# Sequence edits in a minibinder against a bacterial dUTP diphosphatase

The target is a bacterial dUTP diphosphatase.

Target sequence: MSTLRLQLHYPDMPVPQRAHPKDVGLDLTAMAVEPHNERLFFIDTGVSVEPPEGYYVEVVARSSLSKTDFILANSVGIIDPDYRGRIRLALRYLGEESGADAAAELIGRRVAQLILRCREEATVEVVSELGATVRGAGGFGSSGS

Starting binder sequence: SLEDEIKEMQKLVDKYGAQFPDIQKLYKRWLKKYKKDPSKVKKNRRELRAIRKLLLSQIRANQ

This is the structural model for those sequences.
């Protein structure tokens, strides 16, 4: 069993935890919001992490974010294993005019989740063709024939 | 009143705005829009309070 070390930067902030025992991710709360402009906002989660050797952290939107006009600007946040700064989210506002009202509404809410991932390292070999399989080049929706 | 809220927000921006230039820009853009169309009091107040909440969150984050 691996241990993820967390540093919490606000003394009274919610501790990141799973909403349900079998959830993959730890909930992250929007502790502060820094607007870059009217459509791009950086969320301070108040959390810094130290993953165990051989692991890294991903940050993804919670499903509840889909009920807002925000998306994660990079879809999935890959956090370098040696990054010790505060985990921040880049949110892009897709609504009309300004996202400032919507961004302010996020403060105090759980907006993302943090997932510990094993880092798999593979050597890359470029080949002229790939090995044959029954599926071959059959794409989405192909079934055994 | 909204004018009182603007006066108080201006004090905050005068004190902290240089530390948070993007928020200062949002406030200035809001103020320009407000002066152009002050009639929508509920909308203007909501928007001002949102920018103020963003500023206060940044002040707290830097303590």
């Amino acid at each position: 069993m691996s241990t993820l070390r967390l540093q919490l930067h606000y003394p009274d902030m919610p501790v990141p935890q799973r909403a349900h025992p079998k959830d993959v991710g730890l909930d992250l709360t929007a502790m502060a919001v820094e607007p870059h402009n009217e459509r791009l906002f950086f969320i301070d989660t108040g959390v810094s992490v130290e993953p165990p050797e051989g692991y890294y952290v991903e940050v993804v939107a919670r499903s509840s974010l889909s009920k807002t006009d925000f998306i994660l600007a990079n879809s999935v946040g890959i956090i370098d294993p040696d990054y010790r700064g505060r985990i921040r989210l880049a949110l892009r506002y897709l609504g009309e005019e300004s996202g400032a009202d919507a961004a302010a509404e996020l403060i105090g809410r759980r907006v993302a989740q943090l997932i510990l991932r094993c880092r798999e390292e593979a050597t890359v070999e470029v080949v002229s063709e790939l090995g044959a399989t029954v599926r071959g080049a059959g794409g989405f929706g192909s079934s055994g024939s | 009143s909204l004018e009182d809220e603007i006066k108080e927000m201006q004090k905050l921006v005068d004190k902290y705005g240089a530390q948070f230039p993007d928020i200062q820009k949002l406030y200035k853009r809001w103020l320009k829009k407000y002066k152009k169309d002050p009639s929508k009091v509920k909308k203007n107040r909501r928007e001002l309070r949102a920018i103020r909440k963003l500023l206060l969150s940044q002040i707290r984050a830097n303590q």

Every structure and binding outcome described here is computed rather than measured.

Round 1. Checked in silico, the binder variant Leu26Arg/Arg46Asn/Leu54Met looks like a large downgrade from the starting design. In that design, binder Leu26 rests against target Pro35 and Glu38, and Arg46 forms a salt bridge with target Asp101. Binder Leu54 sits in a hydrophobic patch made of target Val33, Pro35, Ala100, Ala103 and Ala104. The variant cannot be placed reliably on the target, so its contacts are unknown. Asparagine cannot keep the salt bridge, and methionine may fit the patch poorly, but the effects of the three edits cannot be separated.

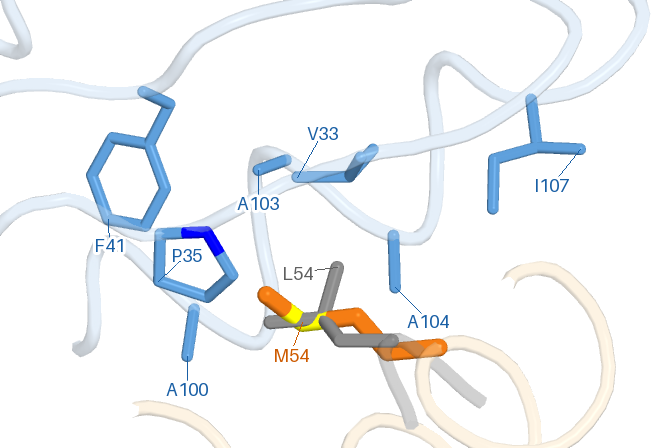
Leu54Met beside target Val33, Pro35, Ala100 and Ala104, with the old side chain in gray, the new one in orange and target residues in blue. The close-ups each come from a single predicted structure, whose polar contacts are dashed; the description keeps to bonds found in a majority of the models.

Round 2. Were the binder to take on Ile23Met/Ser57Asp/Gln58His, the predicted result would be a large loss of binding. Binder Ile23 originally touches target Pro35, while binder Ser57 and Gln58 both hydrogen-bond to the backbone of target Val33. No dependable binding arrangement emerges for the variant. One possible cause is that aspartate puts a charge against the target backbone where serine offers a small, neutral hydroxyl.

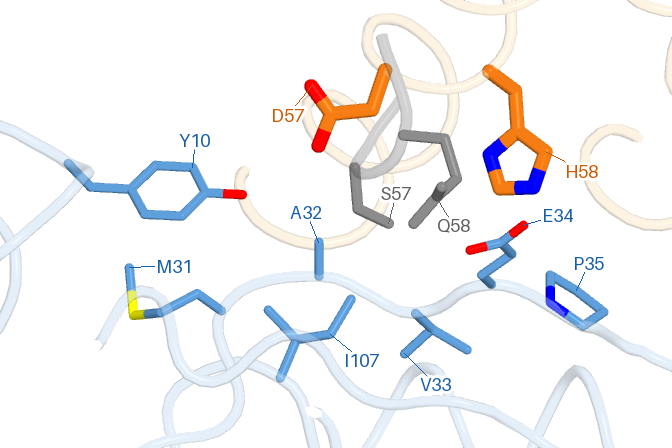
Gln58His and Ser57Asp with target Ala32, Val33 and Glu34.

Round 3. The bottom line on Glu47Gly/Ala50Gly/Ser57Pro is much poorer predicted binding. All three positions lie in binder helix 3, where Glu47 is near target Glu97, Ala50 lies against target Asp101, and Ser57 meets target Ala32 and Val33. The variant's position on the target is uncertain. Glycine and proline both tend to destabilize helices, so these edits may disturb the helix that supplies most of the interface.

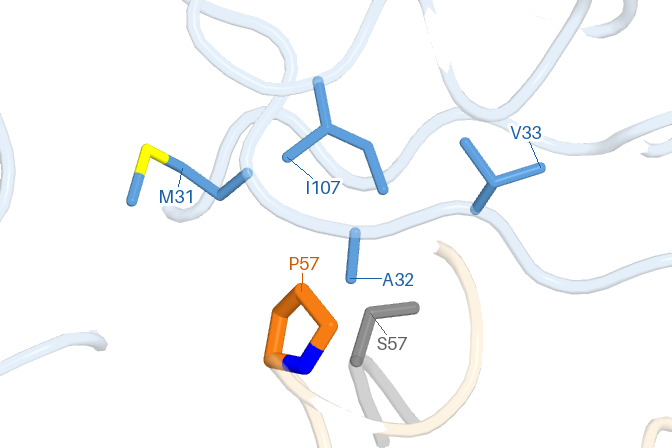
Ser57Pro with target Met31, Ala32, Val33 and Ile107.

Round 4. According to the structural model, Glu47Lys/Leu54Phe/Ser57Asp sharply decreases binding to the target. Lysine would remove the like-charge pairing between binder position 47 and target Glu97, yet the variant finds no well-defined pose. Any benefit may be outweighed by a bulky ring at the hydrophobic patch or by aspartate beside the target backbone.

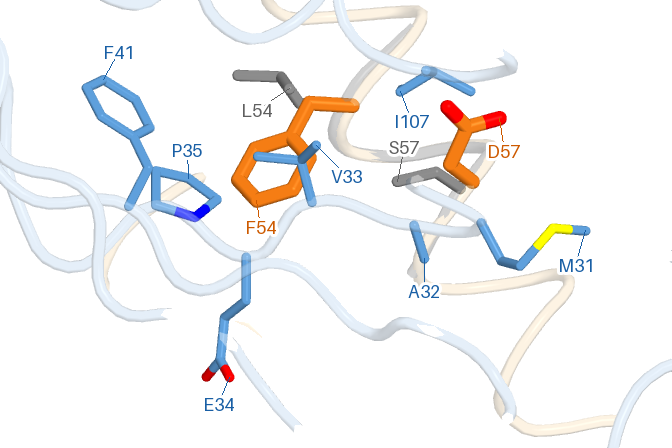
Leu54Phe and Ser57Asp, laid onto the earlier design's pose, with target Ala32, Val33 and Pro35.

Round 5. The Ala50Asn/Leu54Phe/Ala61Ile edits are predicted to leave the binder far less able to bind the target. Binder Ala50 originally sits against target Asp101, and binder Ala61 only grazes target Tyr10, Ala32, Asp44 and Arg86. Each edit enlarges a side chain facing the target, so crowding is plausible, although the modelled complex is too uncertain to show it.

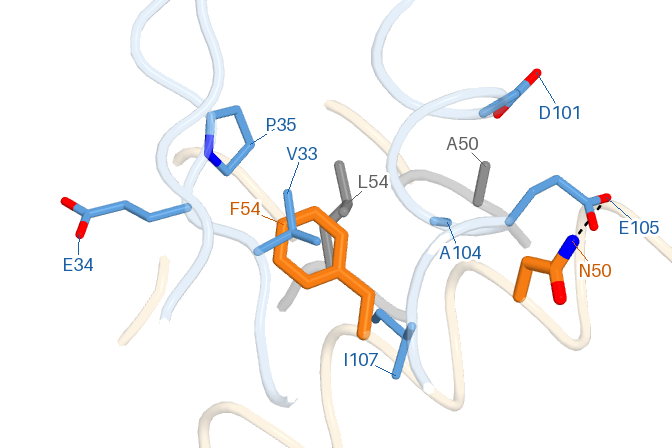
Leu54Phe and Ala50Asn with target Val33, Pro35, Asp101 and Ala104.

Round 6. Assessed for binding to the target, Ile23Phe/Leu54Arg/Gln58Met is predicted to bind much less strongly than the starting design, which remains the best design so far. The new contacts cannot be assigned. Arginine at binder position 54 would bring a charge into the hydrophobic patch, and methionine at 58 lacks the amide with which glutamine can hydrogen-bond to target Val33. Either could contribute, as could the larger ring at 23.

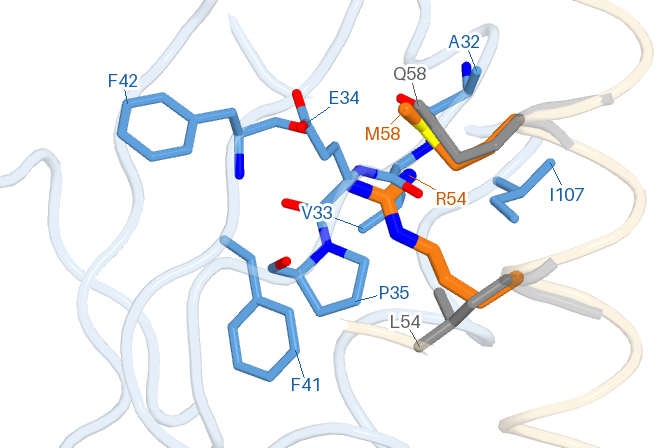
Leu54Arg and Gln58Met, laid onto the earlier design's pose, with target Val33, Glu34, Pro35 and Phe41.

Round 7. Checked in silico, Arg29Lys looks like an upgrade. Arg29, in binder helix 2, only leans against target loop residue Glu38, whereas lysine forms a salt bridge with it. Both side chains are positive, so the gain probably reflects better placement of the charge. The edit is carried forward.

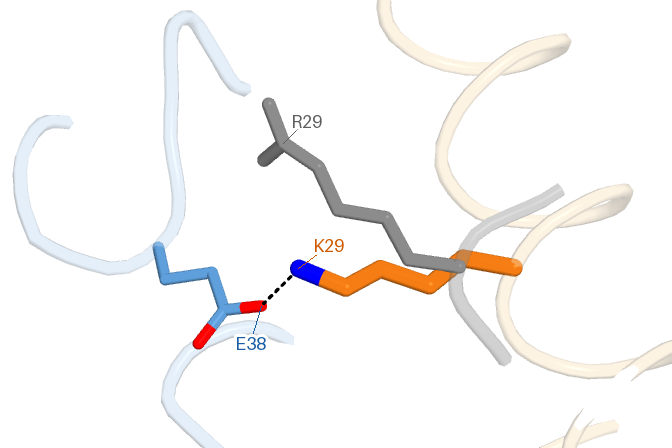
Arg29Lys with target Glu38.

Round 8. Were the best design so far to take on Glu47Ala, the expected result would be a large loss of binding. Binder Glu47 now lies near target Asp101, and removing one of two neighboring negative charges might seem helpful. Instead, the variant no longer settles into a reliable pose. The contacts do not explain this result.

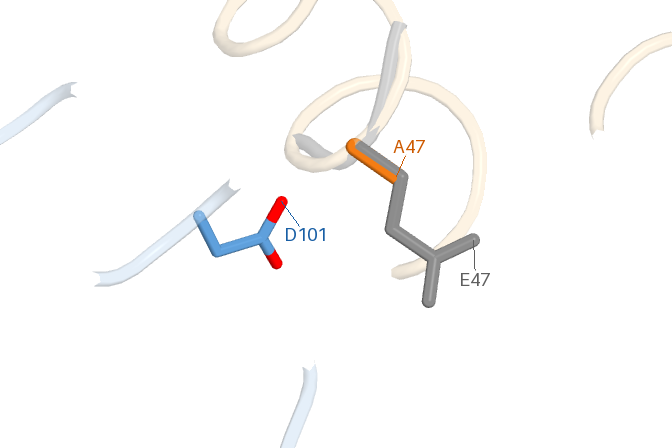
Glu47Ala, laid onto the earlier design's pose, with target Asp101.

Round 9. The bottom line on Glu47Ile/Gln58Lys/Ala61Ile is much poorer modelled binding. The edits replace binder Gln58, which hydrogen-bonds to target Val33, and add bulk at position 61 near target Tyr10. No trustworthy complex is obtained. Given round 8, losing binder Glu47 might be sufficient, but this variant does not isolate it.

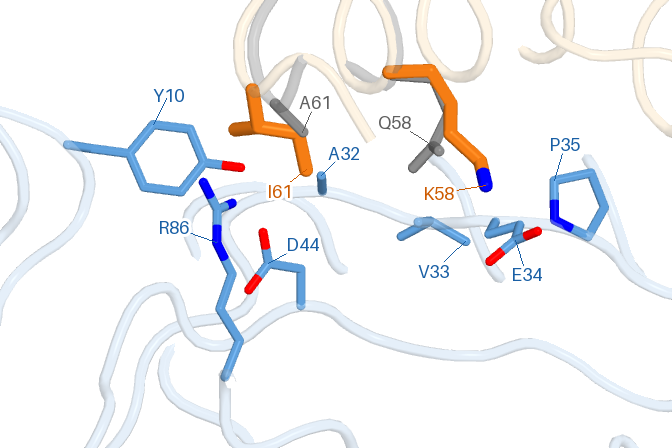
Gln58Lys and Ala61Ile, laid onto the earlier design's pose, with target Tyr10, Ala32, Val33 and Glu34.

Round 10. According to the structural model, Arg60Ile decreases binding to the target. Binder Arg60 lies against target Tyr10, which isoleucine hardly reaches. A long, positive side chain suits an aromatic ring, and the shorter, branched replacement probably gives up that interaction. Arg60 is retained.

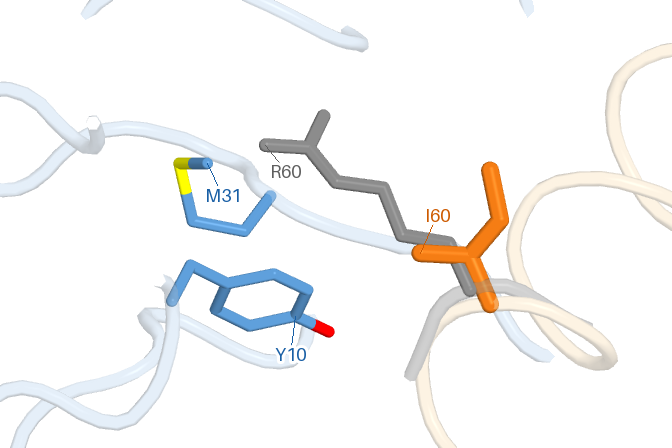
Arg60Ile with target Tyr10 and Met31.

Round 11. Leu54Ile is predicted to leave the binder better able to bind the target. Isoleucine keeps leucine's contacts with target Val33, Pro35, Ala100 and Ala104 but drops the one with Ala103. The two side chains share their size and hydrophobic character, so branching closer to the backbone may fit the patch better, although the contacts alone do not show why. Ile54 is carried forward with Lys29.

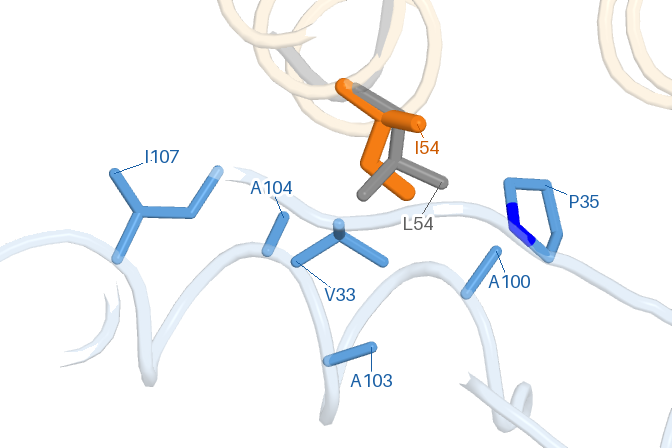
Leu54Ile with target Val33, Pro35, Ala100, Ala103 and Ala104.

Round 12. Assessed against the target, Arg46Met/Ser57Gly/Arg60Ala is predicted to bind much less strongly than the best design so far. The replaced binder residues supply a salt bridge to target Asp101, a hydrogen bond to target Val33 and packing against target Tyr10, respectively. The variant has no clear placement, possibly because helix 3 loses attachments along much of its length at once.

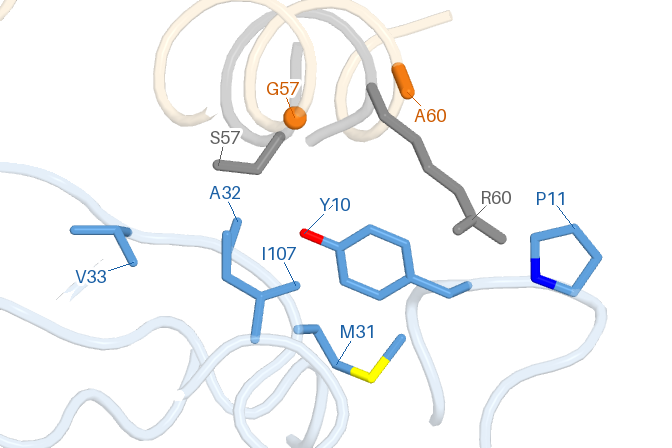
Ser57Gly and Arg60Ala with target Tyr10, Ala32 and Val33.

Round 13. Checked in silico, Ala18Lys/Asp22Asn/Trp30Leu looks like an upgrade. Binder Asp22 only brushes target Pro35 and His36, whereas asparagine hydrogen-bonds to the Pro35 backbone and rests against His36. Binder positions 18 and 30 make no lasting target contact before or after. Elsewhere, binder Leu26 gains contact with target Glu38, binder Lys33 and Lys43 gain salt bridges to target Glu38 and Glu97 respectively, and binder Glu47 is no longer close to target Asp101. The new hydrogen-bond donor and a more positive net charge may both suit this acidic surface, but no single edit can be credited. All three are carried forward.

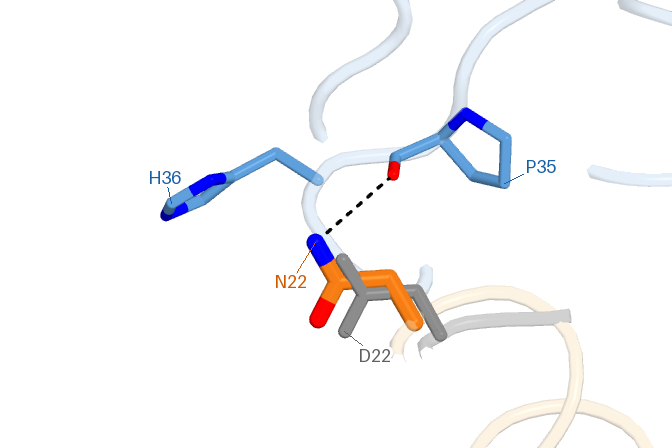
Asp22Asn with target Pro35 and His36.

Round 14. Were the binder to take on Gln58Glu, the predicted result would be a loss of binding. Glutamate still touches target Val33 and Glu34, but it loses the hydrogen bond to the Val33 backbone and places a negative charge near Glu34. Both changes plausibly count against it in this design, and the variant is set aside.

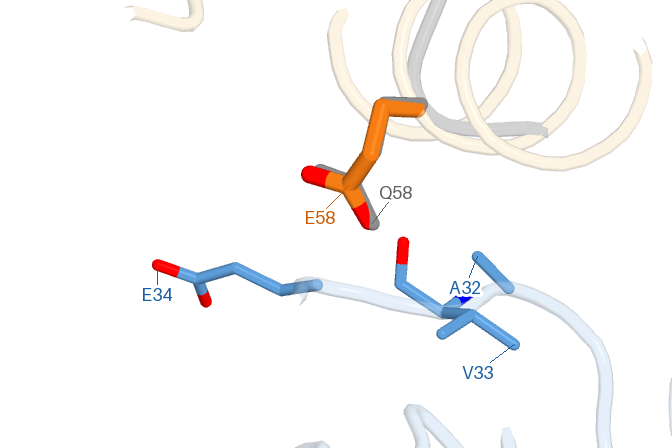
Gln58Glu with target Ala32, Val33 and Glu34.

Round 15. The bottom line on Ile23Ser/Arg46Lys/Gln58Glu is improved predicted binding. Binder Ser23 largely gives up isoleucine's contact with target Pro35, against which binder Asn22 now packs. Binder Lys46 touches target Asp101 as arginine does. Binder Glu58 loses its hold on target Val33 but stays against Glu34, this time without a close approach of like charges. Binder Lys33 also loses its salt bridge to target Glu38, and binder Ala50 and Ala61 lose packing against target Ala100 and Tyr10. These contacts do not readily explain the gain. Since Gln58Glu alone is unfavorable, the other edits presumably offset it or change its surroundings. All three are carried forward.

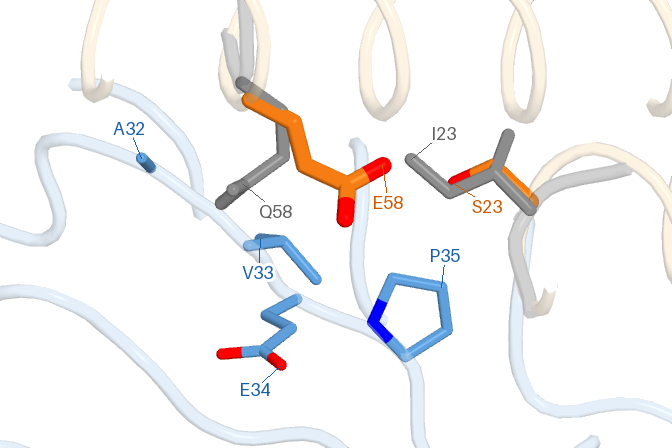
Gln58Glu and Ile23Ser with target Val33, Glu34 and Pro35.

Round 16. According to the structural model, Lys53Val greatly decreases binding to the target. Binder Lys53 lies across target Ala104 and Ile107, whereas valine reaches only Ala104. Lysine's long hydrocarbon stem appears to serve as a hydrophobic contact here, and valine's lower helix propensity may add to the cost. Lys53 is retained.

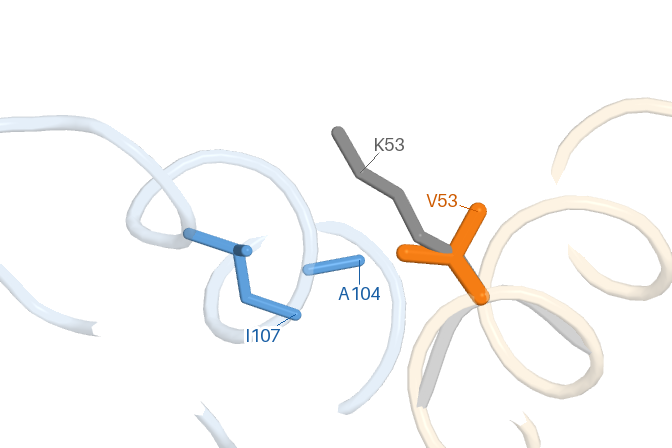
Lys53Val with target Ala104 and Ile107.

Round 17. Glu58Phe is predicted to leave the binder far less able to bind the target. Phenylalanine touches target Glu34 as glutamate does, and binder Lys33 regains its salt bridge to target Glu38, so the contacts do not account for the loss. A large nonpolar ring may be a poor neighbor for this charged part of the target strand. Glu58 is retained.

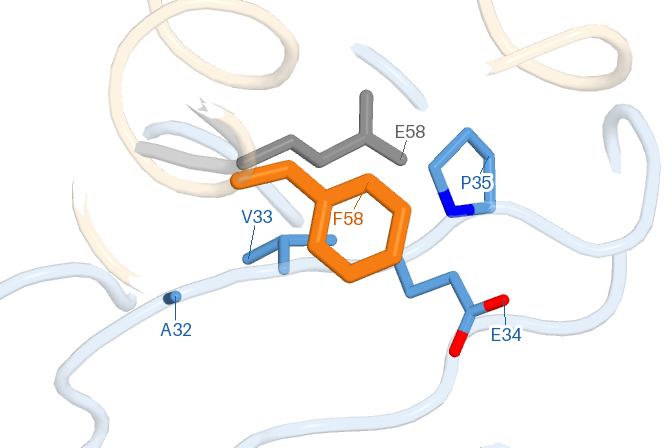
Glu58Phe with target Ala32, Val33, Glu34 and Pro35.

The best design overall comes from round 15 and carries Ala18Lys/Asp22Asn/Ile23Ser/Arg29Lys/Trp30Leu/Arg46Lys/Leu54Ile/Gln58Glu. It is predicted to bind far better than the starting design, and its interface is modelled with confidence.

Final binder sequence: SLEDEIKEMQKLVDKYGKQFPNSQKLYKKLLKKYKKDPSKVKKNRKELRAIRKILLSEIRANQ

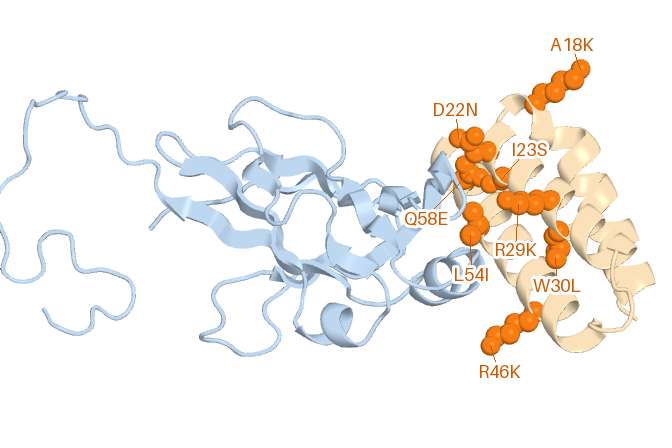
The whole final complex, with the target in pale blue, the binder in pale orange and side chains that differ from the start as orange spheres.

The predictions favor a binder whose helix 3 places a medium-sized aliphatic side chain at position 54 against target Val33, Pro35, Ala100 and Ala104, with isoleucine preferred to leucine. They also favor long side chains nearby: binder Lys53 reaches target Ala104 and Ile107, and binder Arg60 meets target Tyr10 and, in the final design, forms a salt bridge with target Asp12. Small residues remain at binder positions 50 and 57, alanine against target Asp101 and serine hydrogen-bonded to the target Val33 backbone, although neither is tested alone.

Around this core, the favored design sets binder Lys29, Lys43 and Lys46 against target Glu38, Glu97 and Asp101. From binder helix 2, hydrophobic Leu26 covers target Pro35 and Glu38, and the neutral amide of Asn22 accompanies a hydrogen bond to the Pro35 backbone. Binder position 58 does best with glutamine or glutamate, the latter only alongside Ile23Ser/Arg46Lys.

The predictions disfavor short, branched side chains at binder positions 53 and 60, phenylalanine at 58, and replacement of Glu47, even though it ends up near the like charge of target Glu38. On the weaker evidence of combined edits, they also disfavor methionine, phenylalanine or arginine at 54, aspartate at 57, and glycine or proline within helix 3.